The target is the Atribacterota UPF0102 protein RT761_00070: MESTSKRIGQMGEEIASRIVTRRGKMKIIERNYRSRIGEIDIIARDRNTLVFIEVKTRAVLNAGFPEDSVTQYKQEKIRKVALYYLMSHGYNPNSIVFRFDVVSITFTGNDFAHPSIKYYKNAF

The starting binder is an antibody Fv, numbered sequentially along each chain: VH: QVQLVQSGAEVKKPGSSVKVSCKASGGTFSDVFIHWVRQAPGQGLEWMGIIYPKRGVTYYNQRFKGRVTITADESTSTAYMELSSLRSEDTAVYYCARSKIGSLMYFAMDVWGQGTLVTVSS VL: DIVMTQTPLSLSVTPGQPASISCRSSQSIPKLAGLTLLHWYLQKPGQSPQLLIYEVSNRFSGVPDRFSGSGSGTDFTLKISRVEAEDVGVYYCMQYLPGSTTFGQGTKLEIK

Here is the predicted structure of the unmutated complex.
């Protein structure tokens, strides 16, 4: 049986995908890219820029609101996974334009229909 | 532990080509990059290029102007470097080396082959 | 290409004394996905090169703590706090960029 946390994460990634395509006008290249050294939630193209997107999904029920920021450790890991992606797919990381964005999705209480959505361009 | 074992020394005439092999033993080519580096007698190290064997993706030092071709066969865990239109200045020891992706030591060459002497003389 | 210039090119050190090797790039090394891929190698006499320091300051597994790396921008330094006989060889810095990776010319370390 899937946990509630897993289902909430899946909802968040689906919402993020719609935000990226409909509001951001980006073309999604790949979702849930996985490698031995880590994973990237969404890889998209914004015109001539390759965009690596971390999706943070939270369900806030009580005290203690989640931070929207990505930890320094996680940032470094995402950078290393992105470099691996670029090199393994024939890109030149020194010449291609790319960036890292964060989508923060927060469900409050049991209201899963009206999440708070924040998009951070060039988040790290 | 993984070792990189290279083919034996070669003597070549100017204008010919050489193909040096580099075989992994005690491990596989999964999730690695293979670099080629040369060292002329009494000189420093010169980076030649890199391959990702799983996809065949390569990057070359432009100094060689298309004379170098790097290939790999993942099924035999063997990489190859071919240098064409040989000149006397190409006399060197040719090394292969790996950088392991899973170690997070990005593009640091942590395992080196023993080297292959290529002598170019008339 | 980024030219990596090492100084000194040759170093003669009494055992137990410190040593310092400078590596200067002709321009600031571009970060690759936010990473500075500047590495140090040691080539002992008659051997293949071996990794010493990766990403400016990280010691590779098995490298003694008397070795340290530092630097940023165009200026990088390898230090040996107390030189031992086994440290003899040629030290190379290297910057990694796809298609344009370059080594310094090397610094030969000898024991007095």
């Amino acid at each position: 049986m899937e946990s509630t946390s897993k289902r909430i994460g899946q909802m968040g990634e689906e919402i993020a995908s719609r935000i990226v395509t409909r509001r951001g006008k980006m073309k999604i290249i790949e979702r849930n890219y996985r490698s031995r050294i880590g994973e990237i939630d969404i890889i998209a193209r914004d015109r001539n820029t390759l965009v690596f997107i971390e999706v943070k999904t939270r369900a806030v029920l009580n005290a203690g609101f989640p931070e929207d920021s990505v930890t320094q450790y996680k940032q470094e890991k995402i950078r290393k996974v992105a470099l691996y992606y670029l090199m393994s797919h024939g890109y030149n990381p020194n010449s291609i334009v790319f960036r890292f964005d964060v989508v923060s999705i927060t469900f409050t209480g049991n209201d899963f229909a009206h999440p708070s959505i924040k998009y951070y361009k060039n988040a790290f | 532990q993984v070792q990189l074992v290279q083919s034996g020394a070669e003597v070549k005439k100017p204008g010919s080509s050489v193909k040096v092999s580099c075989k992994a033993s005690g491990g596989t080519f999964s999730d690695v990059f293979i670099h080629w580096v040369r060292q002329a007698p009494g000189q420093g190290l010169e980076w030649m290029g890199i391959i990702y064997p799983k996809r065949g993706v390569t990057y070359y030092n432009q100094r060689f102007k298309g004379r170098v071709t790097i290939t790999a066969d993942e099924s035999t865990s063997t990489a190859y470097m071919e240098l064409s239109s040989l000149r006397s200045e190409d006399t060197a020891v040719y090394y292969c080396a790996r950088s392991k992706i899973g170690s997070l030591m990005y593009f640091a060459m942590d395992v080196w082959g023993q080297g292959t002497l290529v002598t170019v003389s008339s | 290409d980024i030219v990596m210039t090492q100084t000194p090119l040759s170093l003669s050190v009494t055992p137990g004394q410190p040593a310092s090797i400078s590596c200067r790039s002709s321009q600031s090394i571009p970060k690759l996905a936010g990473l500075t891929l500047l590495h140090w190698y040691l080539q002992k006499p008659g051997q293949s090169p071996q990794l010493l320091i990766y990403e400016v300051s990280n010691r590779f597994s098995g490298v003694p703590d008397r070795f340290s790396g530092s630097g940023s921008g165009t200026d990088f330094t390898l230090k040996i706090s107390r030189v031992e006989a086994e440290d003899v060889g040629v030290y190379y810095c290297m910057q990694y960029l796809p298609g344009s990776t370059t080594f310094g010319q090397g610094t030969k370390l000898e024991i007095k």

The site centres on a target helix carrying R79, K80, L83, Y84, M87 and S88. Around it lie the target's G90–N94 loop, a strand bearing F98, and another loop with R36 and I37. All structures and binding outcomes here are computed predictions, not measurements. Each design is ranked against the baseline, the best variant up to that point.

## Design 1: light-chain A33Y

Light-chain A33, in CDR-L1, rests against target R79 and F98. What happens to binding when it becomes tyrosine?

Result: Predicted binding goes down, and the starting baseline stays. The variant cannot be placed reliably on the target, so crowding by the ring is only a guess.

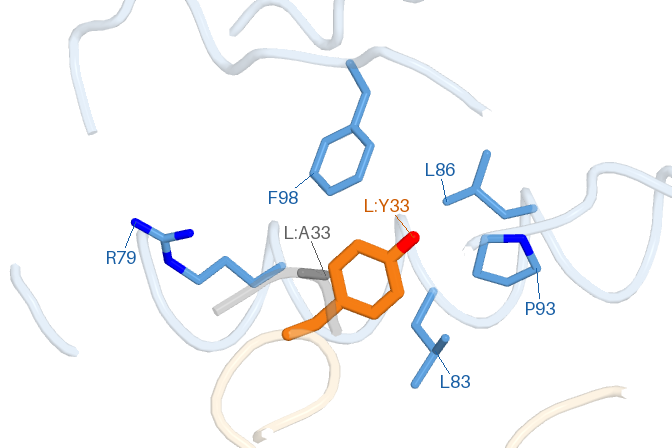
Light-chain A33Y, with the old side chain gray, the new one orange, and target residues including R79 and F98 blue. Dashes in these pictures mark polar contacts in a single prediction; the text goes by what most predictions agree on, which may be fewer bonds.

## Design 2: heavy-chain I101P, light-chain L32F

Heavy-chain I101, in CDR-H3, touches target I37 and Y84, while light-chain L32 meets target L83, P93 and N94. How does the double mutant compare with the baseline?

Result: It is predicted to do better and becomes the baseline. The proline keeps target Y84, and the phenylalanine keeps L83 and P93. These contacts don't explain the gain, and neither mutation is tested alone.

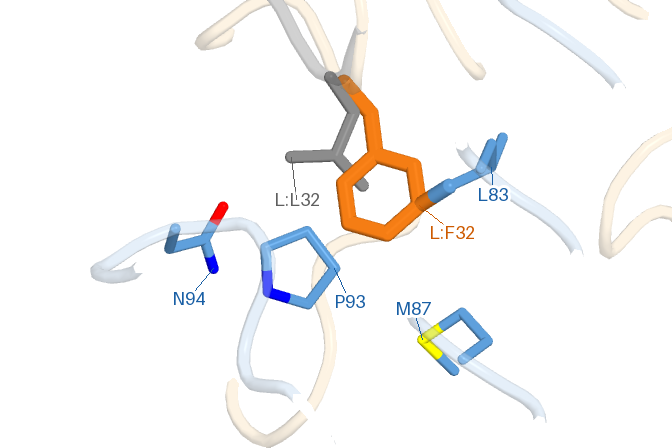
Light-chain L32F beside target L83, M87, P93 and N94.

## Design 3: heavy-chain K100D

Heavy-chain K100, in CDR-H3, sits near another positive residue, target R36. What happens to affinity with aspartate here?

Result: Predicted affinity rises, and the mutation is kept. The aspartate forms a salt bridge with target R36, probably turning repulsion into attraction. Heavy-chain D31 also gains a backbone hydrogen bond to that arginine.

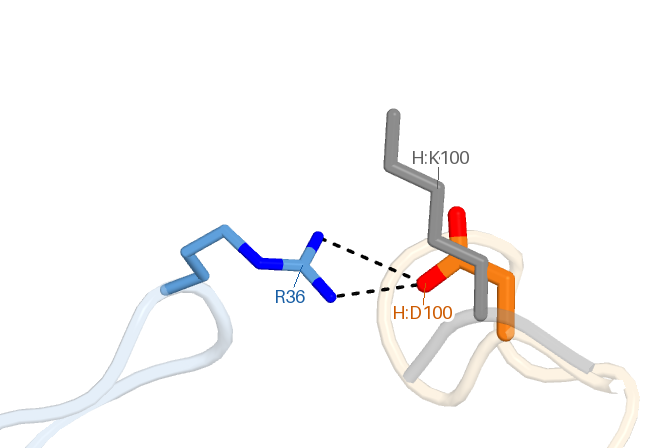
Heavy-chain K100D beside target R36.

## Design 4: heavy-chain Y59F

Heavy-chain Y59, in CDR-H2, lies against target M87, G90 and Y91 and hydrogen-bonds to the backbone there. True or false: phenylalanine weakens binding?

Result: False; predicted binding is about the same, and the baseline stays. The ring keeps its packing without the hydrogen bonds, suggesting that the hydroxyl adds little.

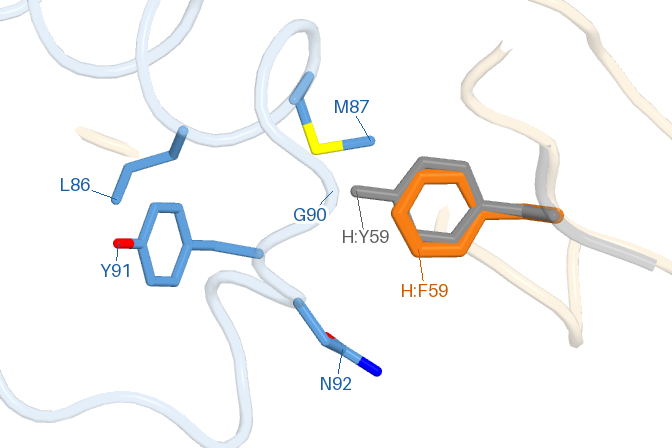
Heavy-chain Y59F with target M87, G90 and Y91.

## Design 5: heavy-chain Y59V and Y106H

Heavy-chain Y59 covers target M87, G90 and Y91. Heavy-chain Y106, in CDR-H3, touches target I37, K80 and L83 and hydrogen-bonds to the K80 backbone. What happens when both shrink?

Result: Predicted binding drops sharply. The valine makes no lasting contact, and the histidine keeps only its packing against target K80 and L83. Lost nonpolar surface at either position could be responsible.

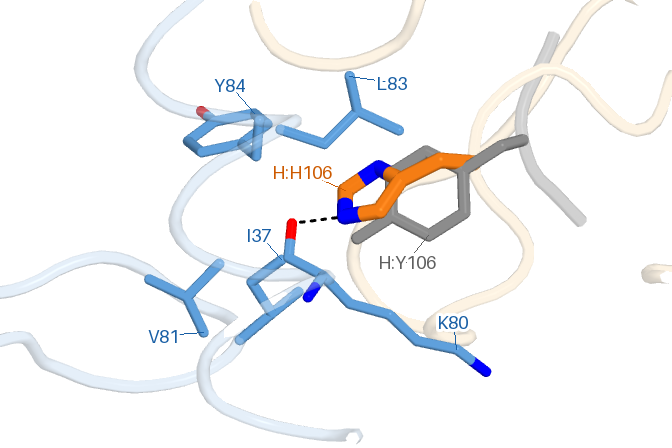
Heavy-chain Y106H with target I37, K80 and L83.

## Design 6: heavy-chain D31W and R55Q

Heavy-chain D31, in CDR-H1, forms a salt bridge with target R36, and heavy-chain R55, in CDR-H2, hydrogen-bonds to target H89. How do their replacements fare?

Result: The design is predicted to fall far below the baseline, with no reliable pose. Trading the acid for a bulky ring is a plausible cause, though it is not isolated.

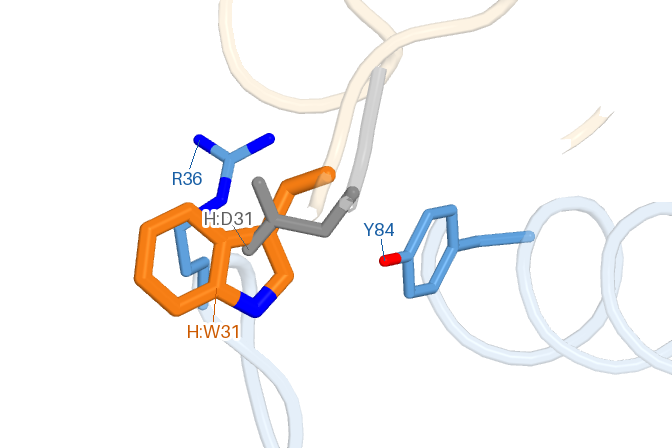
Heavy-chain D31W, overlaid on the baseline's pose, near target R36 and Y84.

## Design 7: heavy-chain Y106I

Heavy-chain Y106 contacts target I37, K80 and L83, with a hydrogen bond to the K80 backbone. What does isoleucine do to affinity?

Result: Computed affinity rises, giving a new baseline. Isoleucine loses the hydrogen bond but still packs against target K80 and L83. Heavy-chain L104 gains contacts with target I37 and K80, including a backbone hydrogen bond, so a smaller nonpolar residue may let the loop settle better.

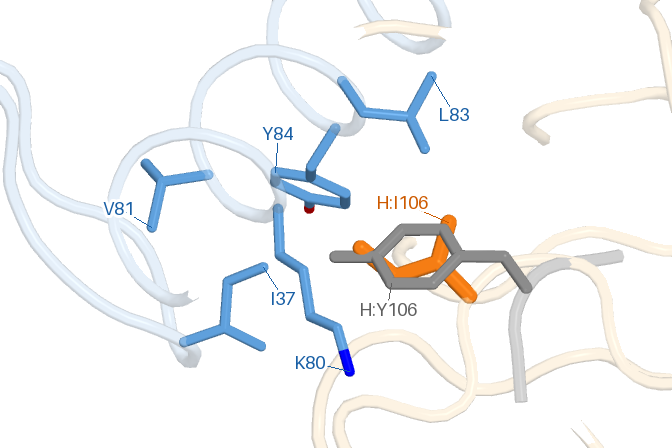
Heavy-chain Y106I with target I37, K80 and L83.

## Design 8: heavy-chain F33L, light-chain F32V and Y96H

All three original rings touch target M87. Heavy-chain F33 also meets target Y84, and light-chain F32 meets target L83 and P93. True or false: these replacements weaken binding?

Result: True, predicted binding is far weaker. The leucine and valine lose target M87, and the histidine only grazes it. Uncovering this methionine may be costly, although heavy-chain D31 also loses its salt bridge.

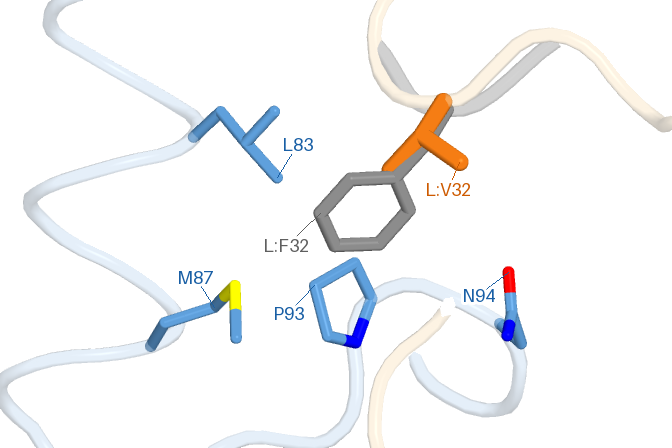
Light-chain F32V with target L83, M87 and P93.

## Design 9: heavy-chain G102F and I106Q, light-chain A33L

Heavy-chain G102 skims target R36 and I37, heavy-chain I106 contacts target K80 and L83, and light-chain A33 touches target F98. What happens to binding with all three mutated?

Result: Predicted binding falls steeply, even though the phenylalanine and leucine both add contacts. The glutamine and heavy-chain L104 stop packing against target K80. A polar residue on that patch, or extra bulk in CDR-L1, may outweigh the additions.

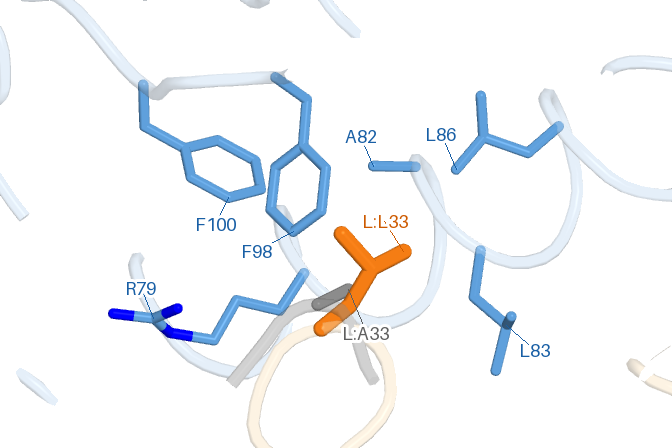
Light-chain A33L among target A82, L83, L86, F98 and F100.

## Design 10: heavy-chain G102V, light-chain Y96R

Heavy-chain G102 hardly reaches target R36 and I37, while light-chain Y96, in CDR-L3, leans on target M87. How does this pair of mutations compare with the baseline?

Result: It is predicted to match the baseline and is not kept. The valine packs against target R36 and I37, while the arginine has little contact with M87. A gain and a loss may cancel, or both may be minor.

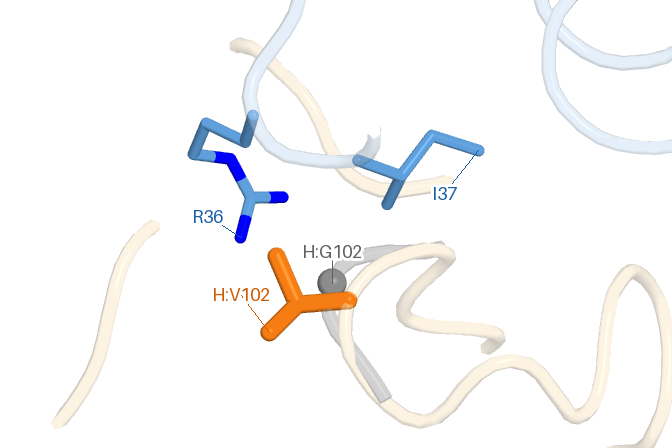
Heavy-chain G102V beside target R36 and I37.

## Design 11: light-chain G34D

Light-chain G34, in CDR-L1, just brushes target R79. What happens to affinity when an acid goes here?

Result: Predicted affinity holds steady, and the baseline stays. A salt bridge to target R79 forms, but the cost of stripping water from the charges may offset it.

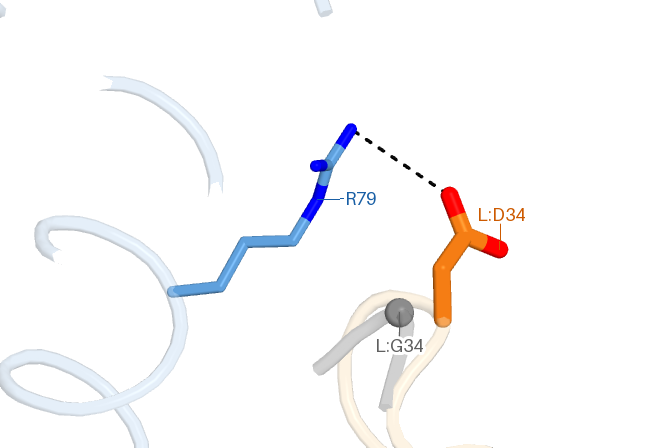
Light-chain G34D beside target R79.

## Design 12: heavy-chain R55T and D100S, light-chain A33E

Heavy-chain R55 hydrogen-bonds to target S88 and H89, heavy-chain D100 pairs with target R36, and light-chain A33 touches target F98. True or false: the triple mutant binds less well?

Result: True, and by a wide predicted margin. The glutamate pairs with target R79, but the threonine loses H89, and both salt bridges to target R36 vanish. Losing those bridges plausibly hurts, though the mutations' effects cannot be separated.

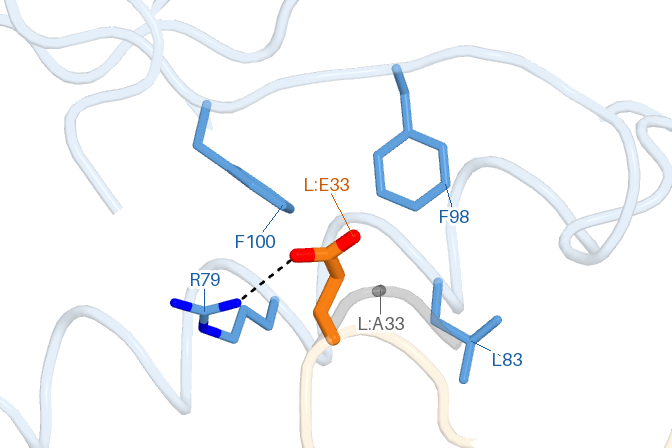
Light-chain A33E with target R79, F98 and F100.

## Design 13: heavy-chain I106L, light-chain F32L and Y96F

Heavy-chain I106 sits on target K80 and L83. Light-chain F32 touches target L83, M87 and P93, and light-chain Y96 shares that methionine. What happens to binding after these swaps?

Result: Predicted binding goes up, and all three carry forward. Heavy-chain L106 and light-chain F96 keep their predecessors' contacts, while light-chain L32 trades target M87 for N94. Light-chain P30 and P98 pick up target N94 and N92 respectively, suggesting that the combination fits this loop more closely.

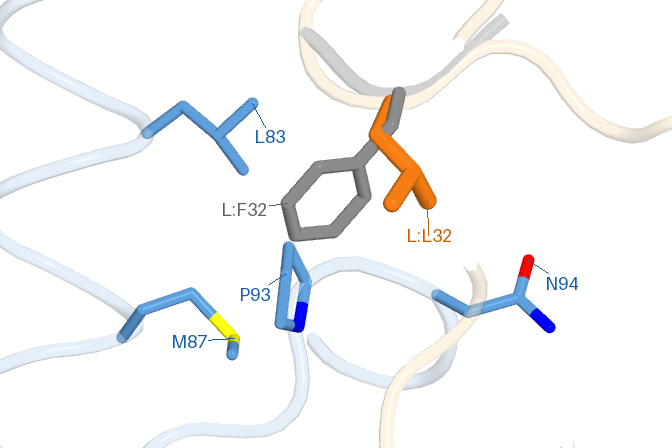
Light-chain F32L with target L83, M87, P93 and N94.

## Design 14: heavy-chain R55Q, light-chain G34Q

Heavy-chain R55 rests on target H89, and light-chain G34 grazes target R79. How do two glutamines compare with the baseline?

Result: They are predicted to match it and are not adopted. Heavy-chain Q55 loses target H89. Light-chain Q34 gains a hydrogen bond to target R79 as light-chain A33 loses one, which may be an even trade.

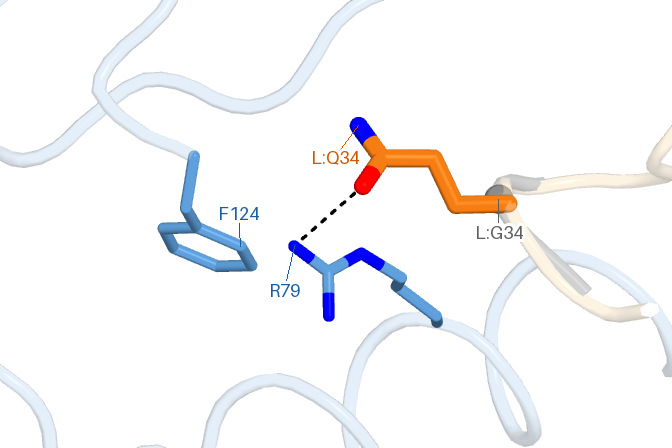
Light-chain G34Q with target R79 and F124.

## Design 15: heavy-chain V57T, light-chain P30K

Heavy-chain V57, in CDR-H2, contacts target G90, and light-chain P30, in CDR-L1, contacts target N94. What happens to affinity when both turn polar?

Result: Modelled affinity falls. The threonine adds a hydrogen bond to the target M87 backbone, but the lysine finds no stable partner, and light-chain P98 loses target N92. Looser packing on that loop is a possible cause.

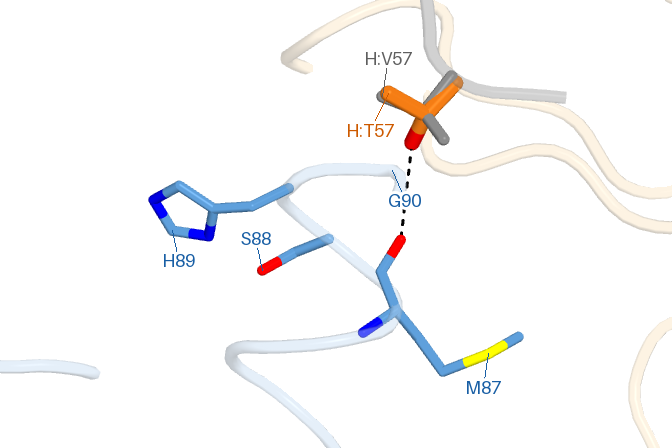
Heavy-chain V57T near target M87 and G90.

## Design 16: heavy-chain Y52H

Heavy-chain Y52, in CDR-H2, lies against target Y84 and S88 and hydrogen-bonds to Y84. True or false: histidine binds less well?

Result: False; it is predicted to bind about as well, and the baseline stays. Histidine preserves these contacts, so either polar ring seems to serve.

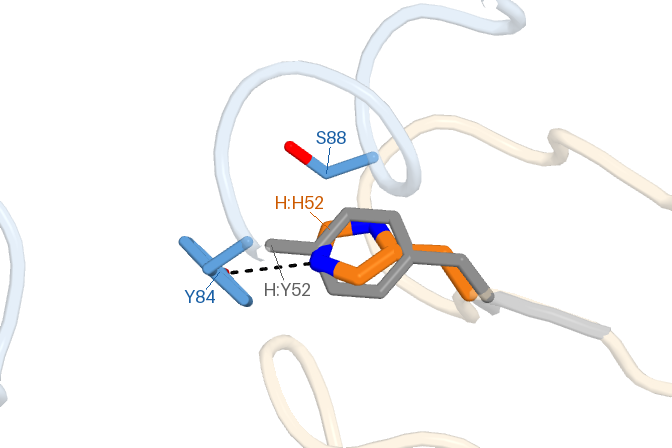
Heavy-chain Y52H beside target Y84 and S88.

## Design 17: heavy-chain V32Y and L104I, light-chain P98M

Heavy-chain V32 scarcely meets target R36, heavy-chain L104 packs against target I37 and K80, and light-chain P98 covers target M87, N92 and P93. What happens to binding in this variant?

Result: Predicted binding drops a long way. The tyrosine stays peripheral, the isoleucine keeps only a backbone hydrogen bond to target K80, and the methionine exchanges target N92 for N94. Lost CDR-H3 packing or a more flexible CDR-L3 could be to blame.

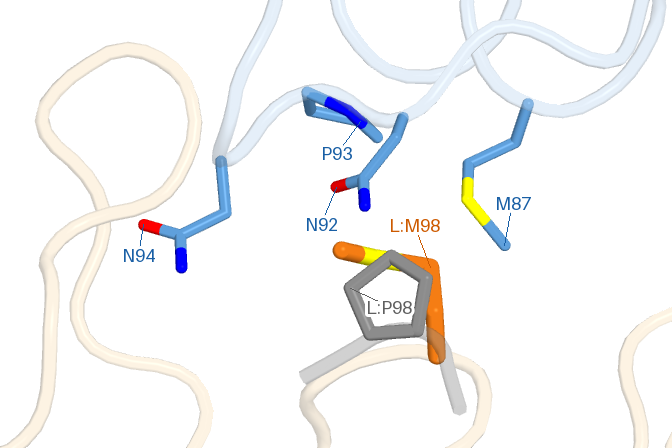
Light-chain P98M with target M87, N92, P93 and N94.

## What the predictions favor

Design 13 is the best overall, with a confidently modelled interface and far better predicted binding than the start. It carries heavy-chain K100D, I101P and Y106L plus light-chain Y96F, with light-chain position 32 back at leucine.

Its sequence is: VH: QVQLVQSGAEVKKPGSSVKVSCKASGGTFSDVFIHWVRQAPGQGLEWMGIIYPKRGVTYYNQRFKGRVTITADESTSTAYMELSSLRSEDTAVYYCARSDPGSLMLFAMDVWGQGTLVTVSS VL: DIVMTQTPLSLSVTPGQPASISCRSSQSIPKLAGLTLLHWYLQKPGQSPQLLIYEVSNRFSGVPDRFSGSGSGTDFTLKISRVEAEDVGVYYCMQFLPGSTTFGQGTKLEIK

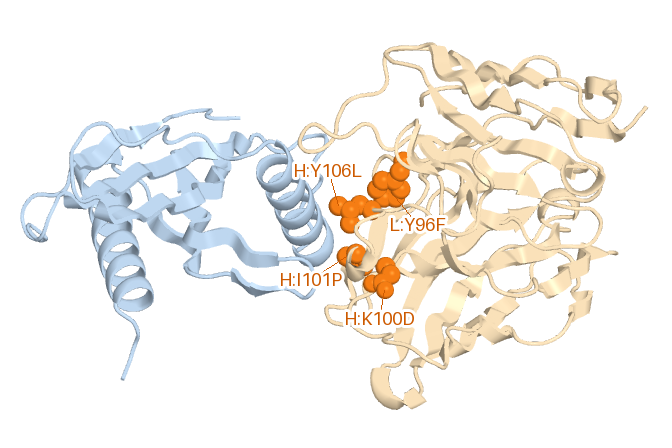
The final complex, with the target pale blue, the binder pale orange, and side chains that differ from the start as orange spheres.

The predictions favor nonpolar cover for the target helix: leucine at heavy-chain 104, leucine or isoleucine at heavy-chain 106, and rings around target M87 from heavy-chain F33, Y59 and F107 and light-chain F96. Light-chain P30, L32 and P98 extend that packing onto target N92–N94. Acids suit the nearby positive charges, with heavy-chain D31 and D100 facing target R36 and light-chain E55 facing target K80.

Heavy-chain 52 tolerates histidine, heavy-chain 59 tolerates phenylalanine, and new polar contacts with target R79 bring no evident predicted gain. The predictions disfavor lysine at heavy-chain 100 and bulk at light-chain 33. Less certainly, since the evidence comes from combined mutations, they also disfavor histidine or glutamine at heavy-chain 106, replacing light-chain P30 or P98, and uncovering target M87 from several sides at once.